# Fitting a nanobody to a Salvia exonuclease domain

How does one binder satisfy a surface where arginines, a histidine and exposed hydrophobic side chains lie close together? Charged and polar groups need partners if they give up their water, while nonpolar groups need a close fit. Such a site, built from strands, helices and loops, is found on our target, a 3'-5' exonuclease domain-containing protein from Salvia.

The target sequence, possibly a single domain of that protein: MTTTIFHIPCDSRVVRTTVTSVPSVARGWVHCIHRCGAYRRGRLVAGLGVQWVSGQAATLQLCVGSRCLIFQLHHADHCPDVLRGFLLDSNVILVALWDRGVAGMLMNSPHALQVGWLVDVRMAAHQLRGCDRGATMGQLAEEILGIHGMTKDEAVGCSDWEDEELTWEQVQYACHDVLLAYLMALELRFWPE

Our starting binder, a 122-residue nanobody: QVQLVESGGGLVQAGGSLRLSCAASGRTFDIQAMAWFRRAPGKEREFVAAISWKSGNTYYTDSVKGRFTISRDHAKNTVSLQMNSLRPEDTAVYYCAADEEGGDPVGDDFSWGQGTRVTVSA

Computed backbone of the complex, before any changes:
Amino acid sequence: MTTTIFHIPCDSRVVRTTVTSVPSVARGWVHCIHRCGAYRRGRLVAGLGVQWVSGQAATLQLCVGSRCLIFQLHHADHCPDVLRGFLLDSNVILVALWDRGVAGMLMNSPHALQVGWLVDVRMAAHQLRGCDRGATMGQLAEEILGIHGMTKDEAVGCSDWEDEELTWEQVQYACHDVLLAYLMALELRFWPE
Amino acid sequence: QVQLVESGGGLVQAGGSLRLSCAASGRTFDIQAMAWFRRAPGKEREFVAAISWKSGNTYYTDSVKGRFTISRDHAKNTVSLQMNSLRPEDTAVYYCAADEEGGDPVGDDFSWGQGTRVTVSA
């Protein structure tokens, strides 16, 4: 079980991304998020993503601001209780670009993870801004955020997410997915104040 | 918190070179990475290059790969950006940034320098 920290650039940001299969590292990551001002004010937005192999969740990604966690579910002995609580916390809005089956994959994984408040950002973009329901991540990033060149590499998406050591390309792919969901949610502001 | 001071900016003709430097002072033991960003007139600030402080791994935006080199000097707590084959499109204010452990992830969690201006004339 290992932990690696990457610094992933995206547009005008650099995201400190913790890749780990160690439960105590994931616990520490969540504790840091609990100390941030947005969480203490009673509403936190977090990007959520999952990478999978053969329909089984291999990694769980969370993004808040410039911090990303990639928790390697496939290699983790257990999921810490504080992370389970974070996913169910009524003060946390989980947002995803493509959420079809994500909740089911997490529940059916060996860790049996439940999510509470999950919003599909693509559908929110359609409802609030008239964006095409079939829009790609890159199209939505341009239309909502003004960020160009954010295309998904299919070969990376179809790579082996059960590898113990993820490549920089895999980490970037997973990080960008949840960062863009997070940023789009902040721009759309679809939750009540 | 870290204080960052950039130097090395100036006016240069296309095809020329400049070396930017950034000295970190203050609470430097928490630095996890250092980076260069730039802001061209009328544009948003964009990422240029970064270096992980411990590992020395480097990252570059596509438009500068092969022309720019980021490096670090642990003894002086400095990061440098060697800029070769400069183009008018590289004209911008260049900012040094440091990622520190313990910053608030939702706010602006980099420490920023004041910037140094680079002008590339045709």
């Amino acid at each position: 079980m290992t932990t690696t920290i990457f610094h992933i650039p995206c547009d005008s940001r650099v995201v400190r991304t913790t890749v780990t299969s160690v439960p105590s590292v994931a616990r520490g990551w969540v504790h840091c998020i609990h100390r941030c001002g947005a969480y203490r004010r009673g509403r936190l937005v977090a990007g959520l993503g999952v990478q999978w192999v053969s329909g089984q969740a291999a990694t769980l990604q969370l993004c808040v601001g410039s911090r990303c966690l990639i928790f390697q579910l496939h290699h983790a002995d257990h999921c810490p209780d504080v992370l389970r609580g974070f996913l169910l916390d009524s003060n946390v809005i989980l947002v995803a670009l493509w959420d079809r089956g994500v909740a089911g994959m997490l529940m059916n994984s060996p860790h049996a993870l439940q999510v509470g408040w999950l919003v599909d950002v693509r559908m929110a973009a359609h409802q609030l801004r008239g964006c095409d329901r079939g829009a790609t991540m890159g199209q939505l990033a341009e239309e909502i955020l003004g960020i160009h060149g954010m295309t998904k590499d299919e070969a990376v998406g179809c790579s082996d997410w059960e590898d113990e050591e993820l490549t920089w390309e895999q980490v970037q792919y997973a990080c960008h997915d949840v960062l863009l969901a997070y940023l789009m949610a902040l721009e759309l502001r679809f939750w009540p104040e | 918190q870290v204080q960052l001071v950039e130097s090395g900016g100036g006016l240069v003709q296309a095809g020329g070179s400049l070396r930017l430097s950034c000295a970190a002072s203050g609470r430097t033991f928490d630095i996890q990475a250092m980076a260069w960003f730039r802001r061209a007139p009328g544009k948003e600030r964009e990422f240029v290059a970064a270096i992980s402080w411990k590992s020395g791994n480097t990252y570059y935006t596509d438009s500068v790969k092969g022309r720019f080199t980021i490096s670090r000097d642990h003894a002086k707590n400095t990061v440098s950006l060697q800029m070769n084959s400069l183009r008018p499109e590289d004209t911008a204010v260049y900012y040094c940034a440091a990622d520190e452990e313990g910053g608030d992830p939702v706010g602006d969690d980099f420490s920023w320098g004041q910037g140094t201006r680079v002008t590339v004339s045709a």

Every structure here is computed, and every outcome comes from comparing predicted interfaces, with nothing measured. Substitutions are always in the binder, and each design is built on the best so far, which we call the current lead.

## The CDR loops against the target's strands

We begin with N57I in CDR2 and E100Q in CDR3. Asn57 has no lasting contact, and Glu100 only grazes target Arg16 and Arg67. With both substitutions, the binder is predicted to bind more readily, and this becomes the current lead. Contacts at those positions are unchanged, so they do not explain the gain. Elsewhere, binder Gln32 meets target Arg16, binder Tyr59 hydrogen-bonds to the backbone of target His7, and binder Asp109 loses a salt bridge. Neither substitution can take the credit alone.

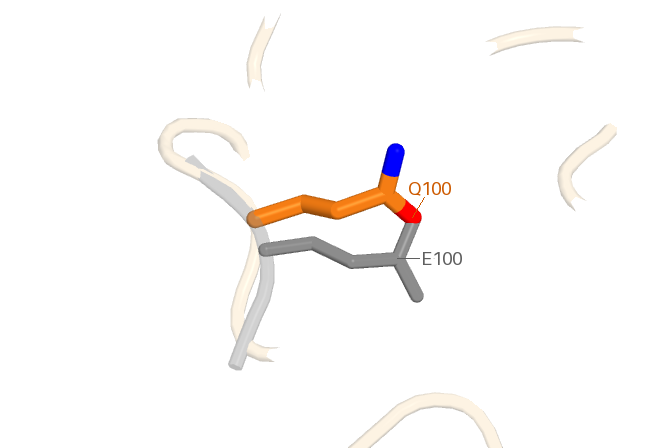
E100Q, with the old side chain gray and the new one orange; target residues, blue in close-ups, are here too distant to draw. The close-ups each come from a single predicted structure, whose polar contacts are dashed; only those that persist from model to model count as bonds in the text.

Y59P replaces a CDR2 tyrosine that has this hydrogen bond and lies against target Phe6, His7, Pro9 and Trp168. The variant is expected to bind far more avidly than the current lead, and we carry it forward. Proline keeps only Pro9 and Trp168, but binder Ile57 now reaches Trp168 too. A compact residue probably lets its neighbor settle against the indole ring.

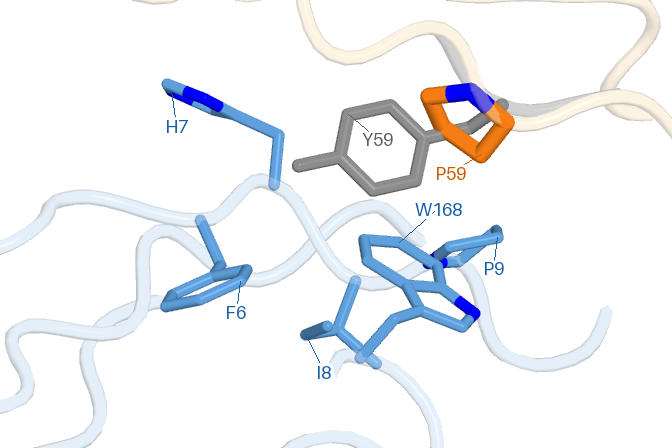
Y59P with target Phe6, His7, Ile8, Pro9 and Trp168.

In CDR1, Q32I changes the glutamine resting on target Arg16. Between the current lead and this variant, the prediction favors the variant, so we keep Ile32. It retains Arg16 and adds target Ile5, plausibly a good nonpolar match. In CDR3, Pro105 reaches target Ile33, and a backbone hydrogen bond to target Arg67 passes from binder Gly103 to Gly102.

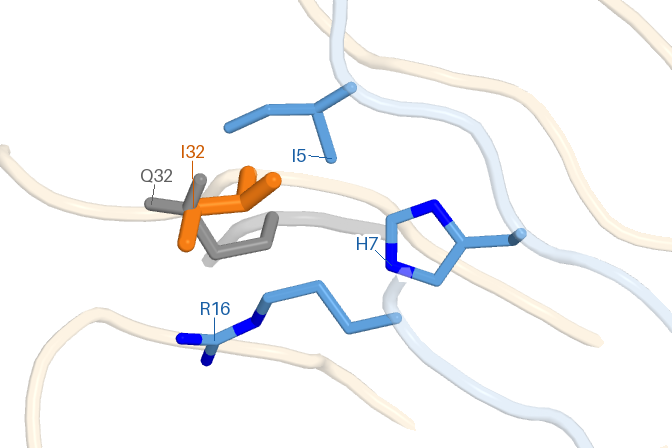
Q32I with target Ile5, His7 and Arg16.

## CDR3 at the arginines, CDR2 at the tryptophan

G102L gives a side chain to that CDR3 glycine, whose backbone bonds to target Arg67. The binder shows a computed loss in affinity relative to the current lead. Leucine finds no stable partner, and binder Asp104 lets go of target Cys36 and Gly37. The loop may need a shape that glycine adopts most easily.

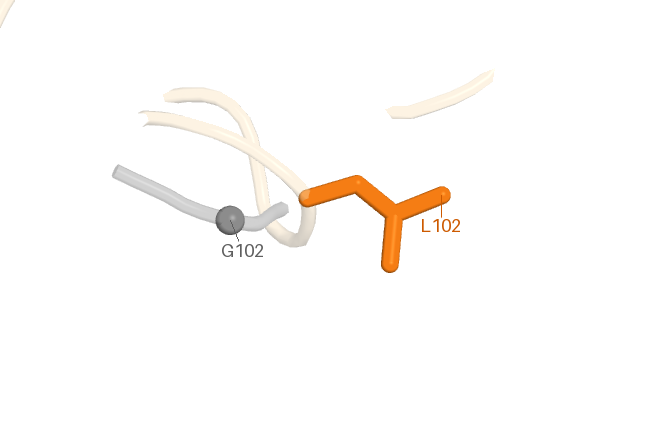
G102L, with the old binder overlaid on the new pose and no target residue near enough to draw.

D99Q alters a CDR3 aspartate that touches and hydrogen-bonds to target His7 and forms a salt bridge with target Arg16. Modelled binding is worse than that of the current lead. Glutamine keeps the hydrogen bond and leans on Arg16, but cannot pair with its charge. Both neutrality and extra length may contribute.

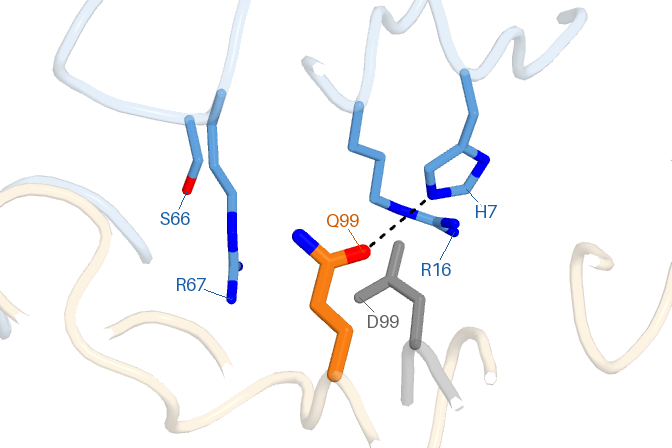
D99Q with target His7, Arg16, Ser66 and Arg67.

G102R returns to the glycine bonded to target Arg67. Carrying arginine, the binder is predicted to bind less readily. Arg102 merely brushes Arg67, and binder Asp104 loses its bond to the backbone of target Gly37. Like charges may repel, but the leucine result suggests that losing glycine is enough.

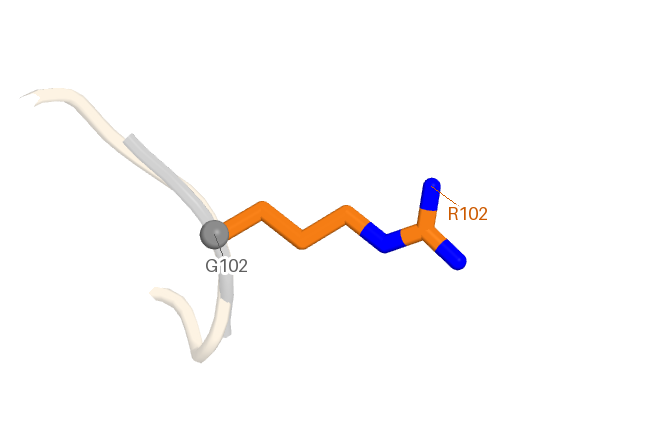
G102R, with no target residue within drawing distance.

Next we combine P59Y and D109S. Pro59 rests on target Trp168, while Asp109, in CDR3, hydrogen-bonds to target Ser66 and by now has regained its salt bridge to target Arg67. This variant is expected to bind far less avidly than the current lead. Ser109 keeps only the hydrogen bond. Tyr59 touches target Phe6 and Trp168, and binder Ile57 loses both. Crowding by tyrosine is a plausible cause, though this design cannot separate the substitutions.

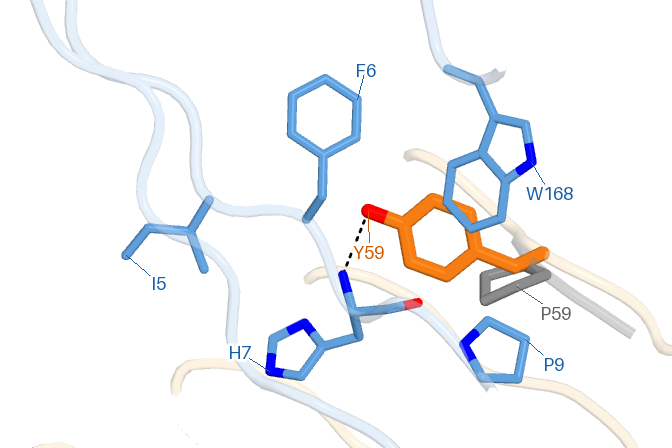
P59Y with target Ile5, Phe6, His7, Pro9 and Trp168.

G102W puts an aromatic residue where glycine's backbone meets target Arg67. Of the two designs, the better predicted binder is the current lead. Tryptophan makes no sustained contact, and binder Asp104 and Pro105 lose contacts with target helix residues Ile33, Cys36 and Gly37. Again, a side chain here seems to disturb the loop.

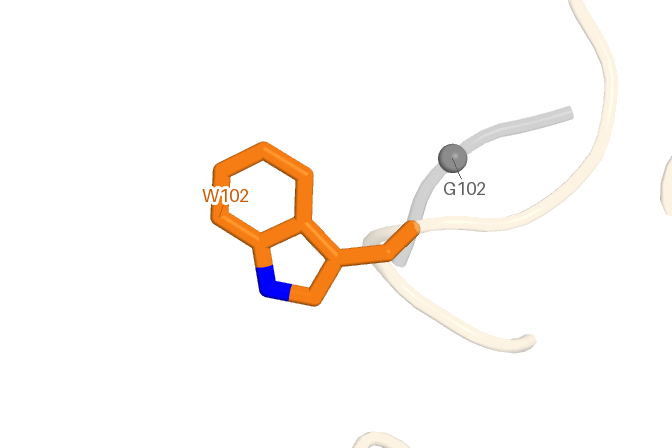
G102W, with the old binder superposed on the new pose and no target residue close enough to show.

D99E keeps the charge but lengthens the side chain that engages target His7 and Arg16. We compute a loss in affinity relative to the current lead. Glutamate preserves both the hydrogen bond and the salt bridge. Yet, as with glutamine, binder Ile32 leaves target Ile5 and binder Phe37 leaves target Val14, suggesting that extra length loosens the surrounding fit.

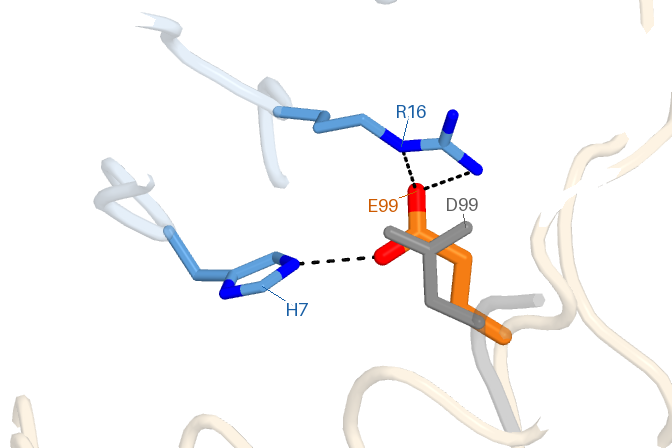
D99E with target His7 and Arg16.

## CDR1 and the neighboring CDR3 loop

I32E places a carboxylate where isoleucine touches target Ile5 and Arg16. Predicted binding is worse than that of the current lead. Glutamate stays against Arg16 without forming a salt bridge, and gives up Ile5. The charge apparently does not repay the lost nonpolar contact.

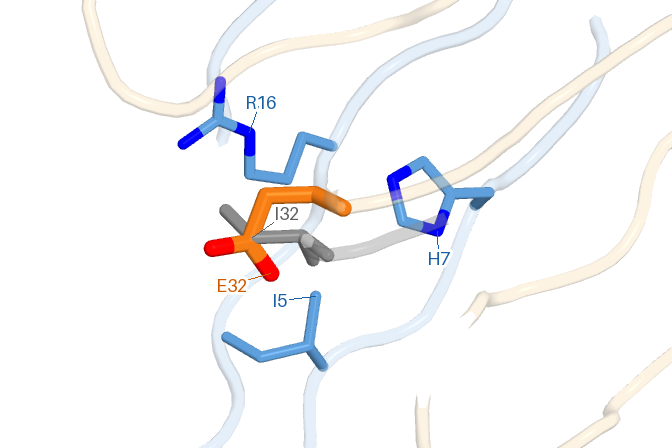
I32E with target Ile5, His7 and Arg16.

I32S and G102Y change that same isoleucine and the glycine bonded to target Arg67. The binder is now expected to bind less readily. Serine hydrogen-bonds to target His7 and Arg16, but binder Asp99 loses its polar links to both, and Tyr102 finds no steady partner. Either substitution could be responsible.

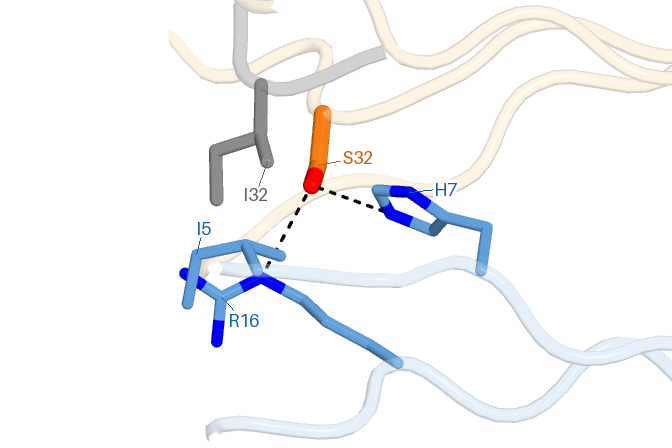
I32S with target Ile5, His7 and Arg16.

Now consider A33I with P105T. Ala33, in CDR1, sits against target His7. Pro105 nestles among target Ile33, Cys36 and Arg67, with its backbone hydrogen-bonded to target Ser66. The variant is predicted to bind far less avidly than the current lead. The pose shifts: the new isoleucine still touches His7, but threonine has only a backbone bond to Arg67. Added bulk, the loss of proline's rigid ring, or both may unseat the binder.

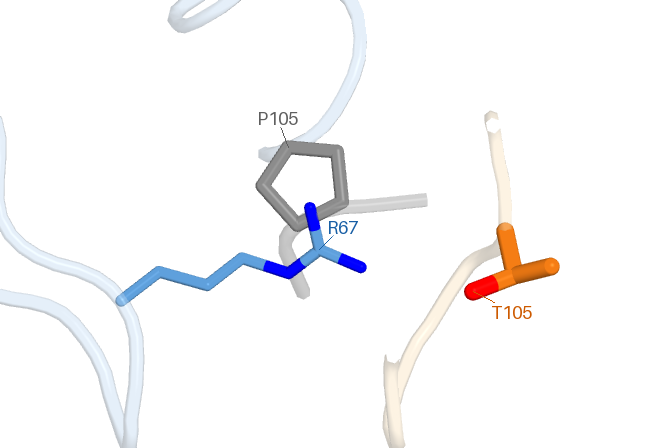
P105T with target Arg67, the old binder overlaid on the new pose.

D109Y exchanges the aspartate bonded to target Ser66 and Arg67 for an aromatic residue. Between this variant and the current lead, neither is clearly the better predicted binder, so Asp109 stays. In a shifted pose, tyrosine lies against target Arg16, Ser66 and Arg67 and hydrogen-bonds to the backbone of target Val14 and Arg16. These gains may offset the missing salt bridge and losses elsewhere.

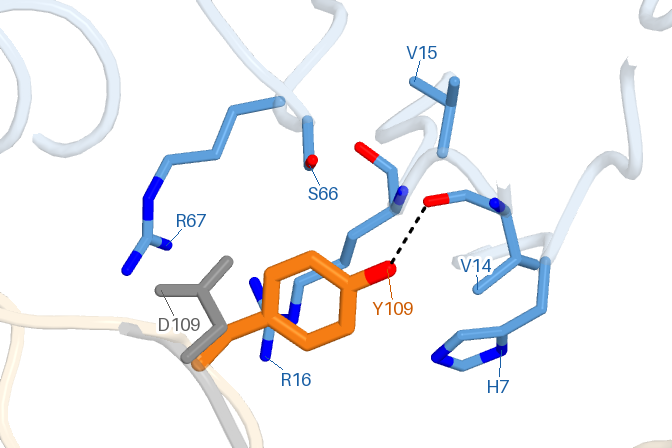
D109Y with target His7, Val14, Val15, Arg16, Ser66 and Arg67, the old binder overlaid on the new pose.

I32F enlarges the hydrophobic residue touching target Ile5 and Arg16. The modelled affinity falls below that of the current lead. Phenylalanine keeps both partners, so those contacts do not explain the loss. The backbone bond to target Arg67 slips back to binder Gly103, hinting that side-chain shape here influences how CDR3 sits.

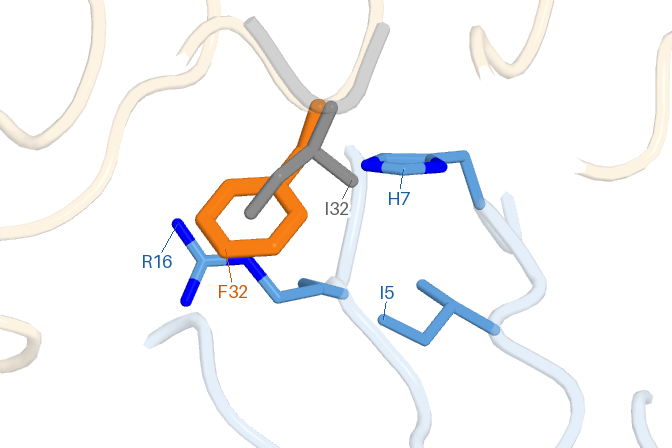
I32F with target Ile5, His7 and Arg16.

## The aromatic patch and the CDR3 contacts

Back in CDR2, P59H replaces the proline resting on target Trp168. Computed binding is worse than that of the current lead. Histidine touches target Pro9 and Trp168, but binder Ile57 loses target Phe6 and Trp168, the pattern we saw with tyrosine.

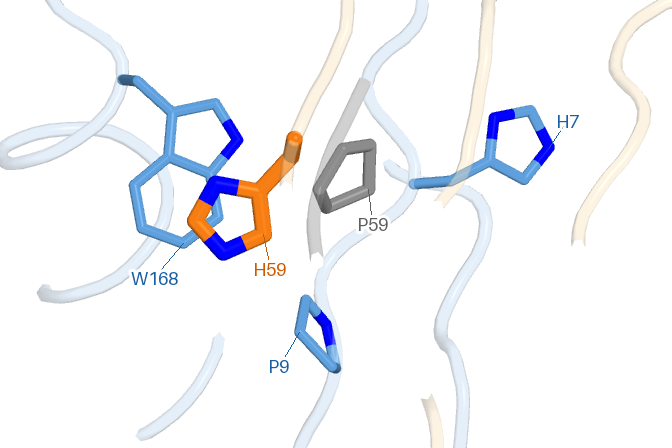
P59H with target His7, Pro9 and Trp168.

D99H and P105Y change the aspartate at target His7 and Arg16 and the proline at target Ile33, Cys36, Ser66 and Arg67. With this pair, the binder is predicted to bind far less readily. Its placement is too uncertain for us to read new contacts or divide the blame.

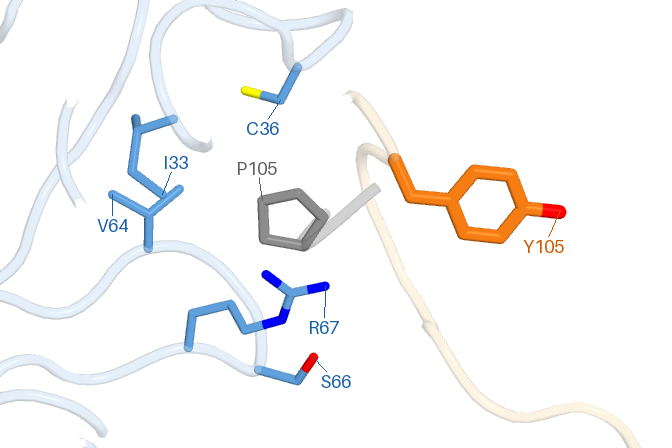
P105Y, with the variant overlaid on the earlier design's pose, beside target Ile33, Cys36, Val64, Ser66 and Arg67.

P59Q puts a flexible amide where proline meets target Trp168. The variant is expected to bind far less avidly than the current lead. Glutamine reaches target Phe6 and Trp168, while binder Ile57 again loses both. Since tyrosine, histidine and glutamine share this effect, proline probably acts by positioning its neighbor.

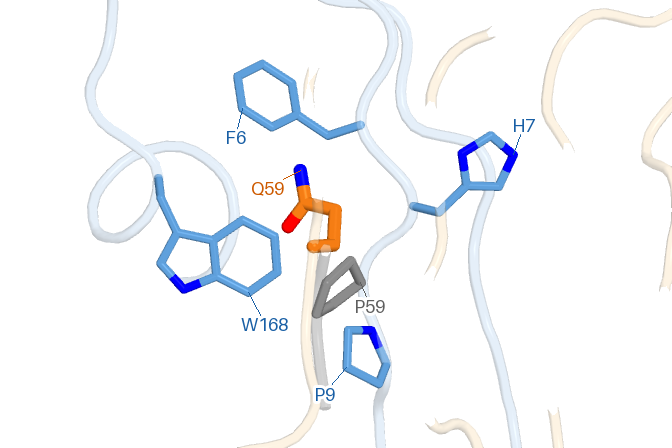
P59Q with target Phe6, His7, Pro9 and Trp168.

D109G removes the side chain bonded to target Ser66 and Arg67. The prediction favors neither design, and the current lead stands. Glycine only skims Ser66, but the backbone of binder Gly107 now bonds to it, perhaps compensating. Binder Gly102 and Asp104 also lose their contacts at no evident cost, so those contacts alone may not explain the results at position 102.

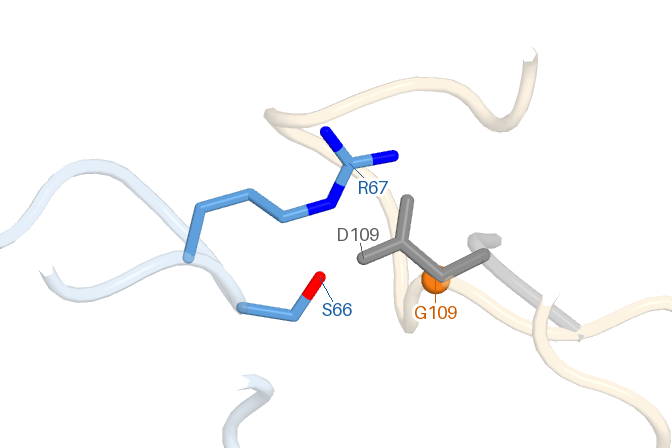
D109G with target Ser66 and Arg67.

## The whole interface

The best design overall carries Q32I, N57I, Y59P and E100Q. It is predicted to bind far better than the start, with a confidently modelled interface.

Its sequence: QVQLVESGGGLVQAGGSLRLSCAASGRTFDIIAMAWFRRAPGKEREFVAAISWKSGITPYTDSVKGRFTISRDHAKNTVSLQMNSLRPEDTAVYYCAADQEGGDPVGDDFSWGQGTRVTVSA

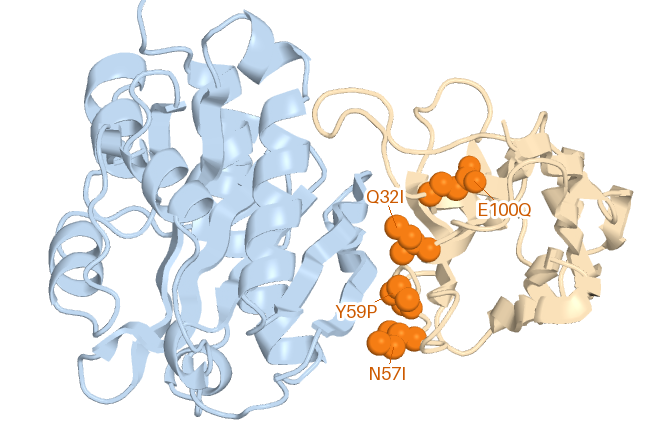
The final complex, with the target pale blue, the binder pale orange and side chains that differ from the start as orange spheres.

So what does this target want? In CDR2, the predictions favor proline at 59, with Ile57 against target Phe6 and Trp168. In CDR1, they favor isoleucine at 32, spanning target Ile5 and Arg16, over polar or aromatic alternatives. Binder Phe37, Phe47 and Phe110 cover target Val14, although no design varies them.

In CDR3, the predictions favor a short acid at 99 for target His7 and Arg16, and glycine at 102. They also support keeping binder Pro105 and CDR1's small Ala33, though only through paired substitutions. Position 109 is tolerant, accepting tyrosine or glycine. The changes to avoid are longer side chains at 59 or 99 and bulk at 102: in these models, a residue's effect on its neighbors can matter as much as its own contacts.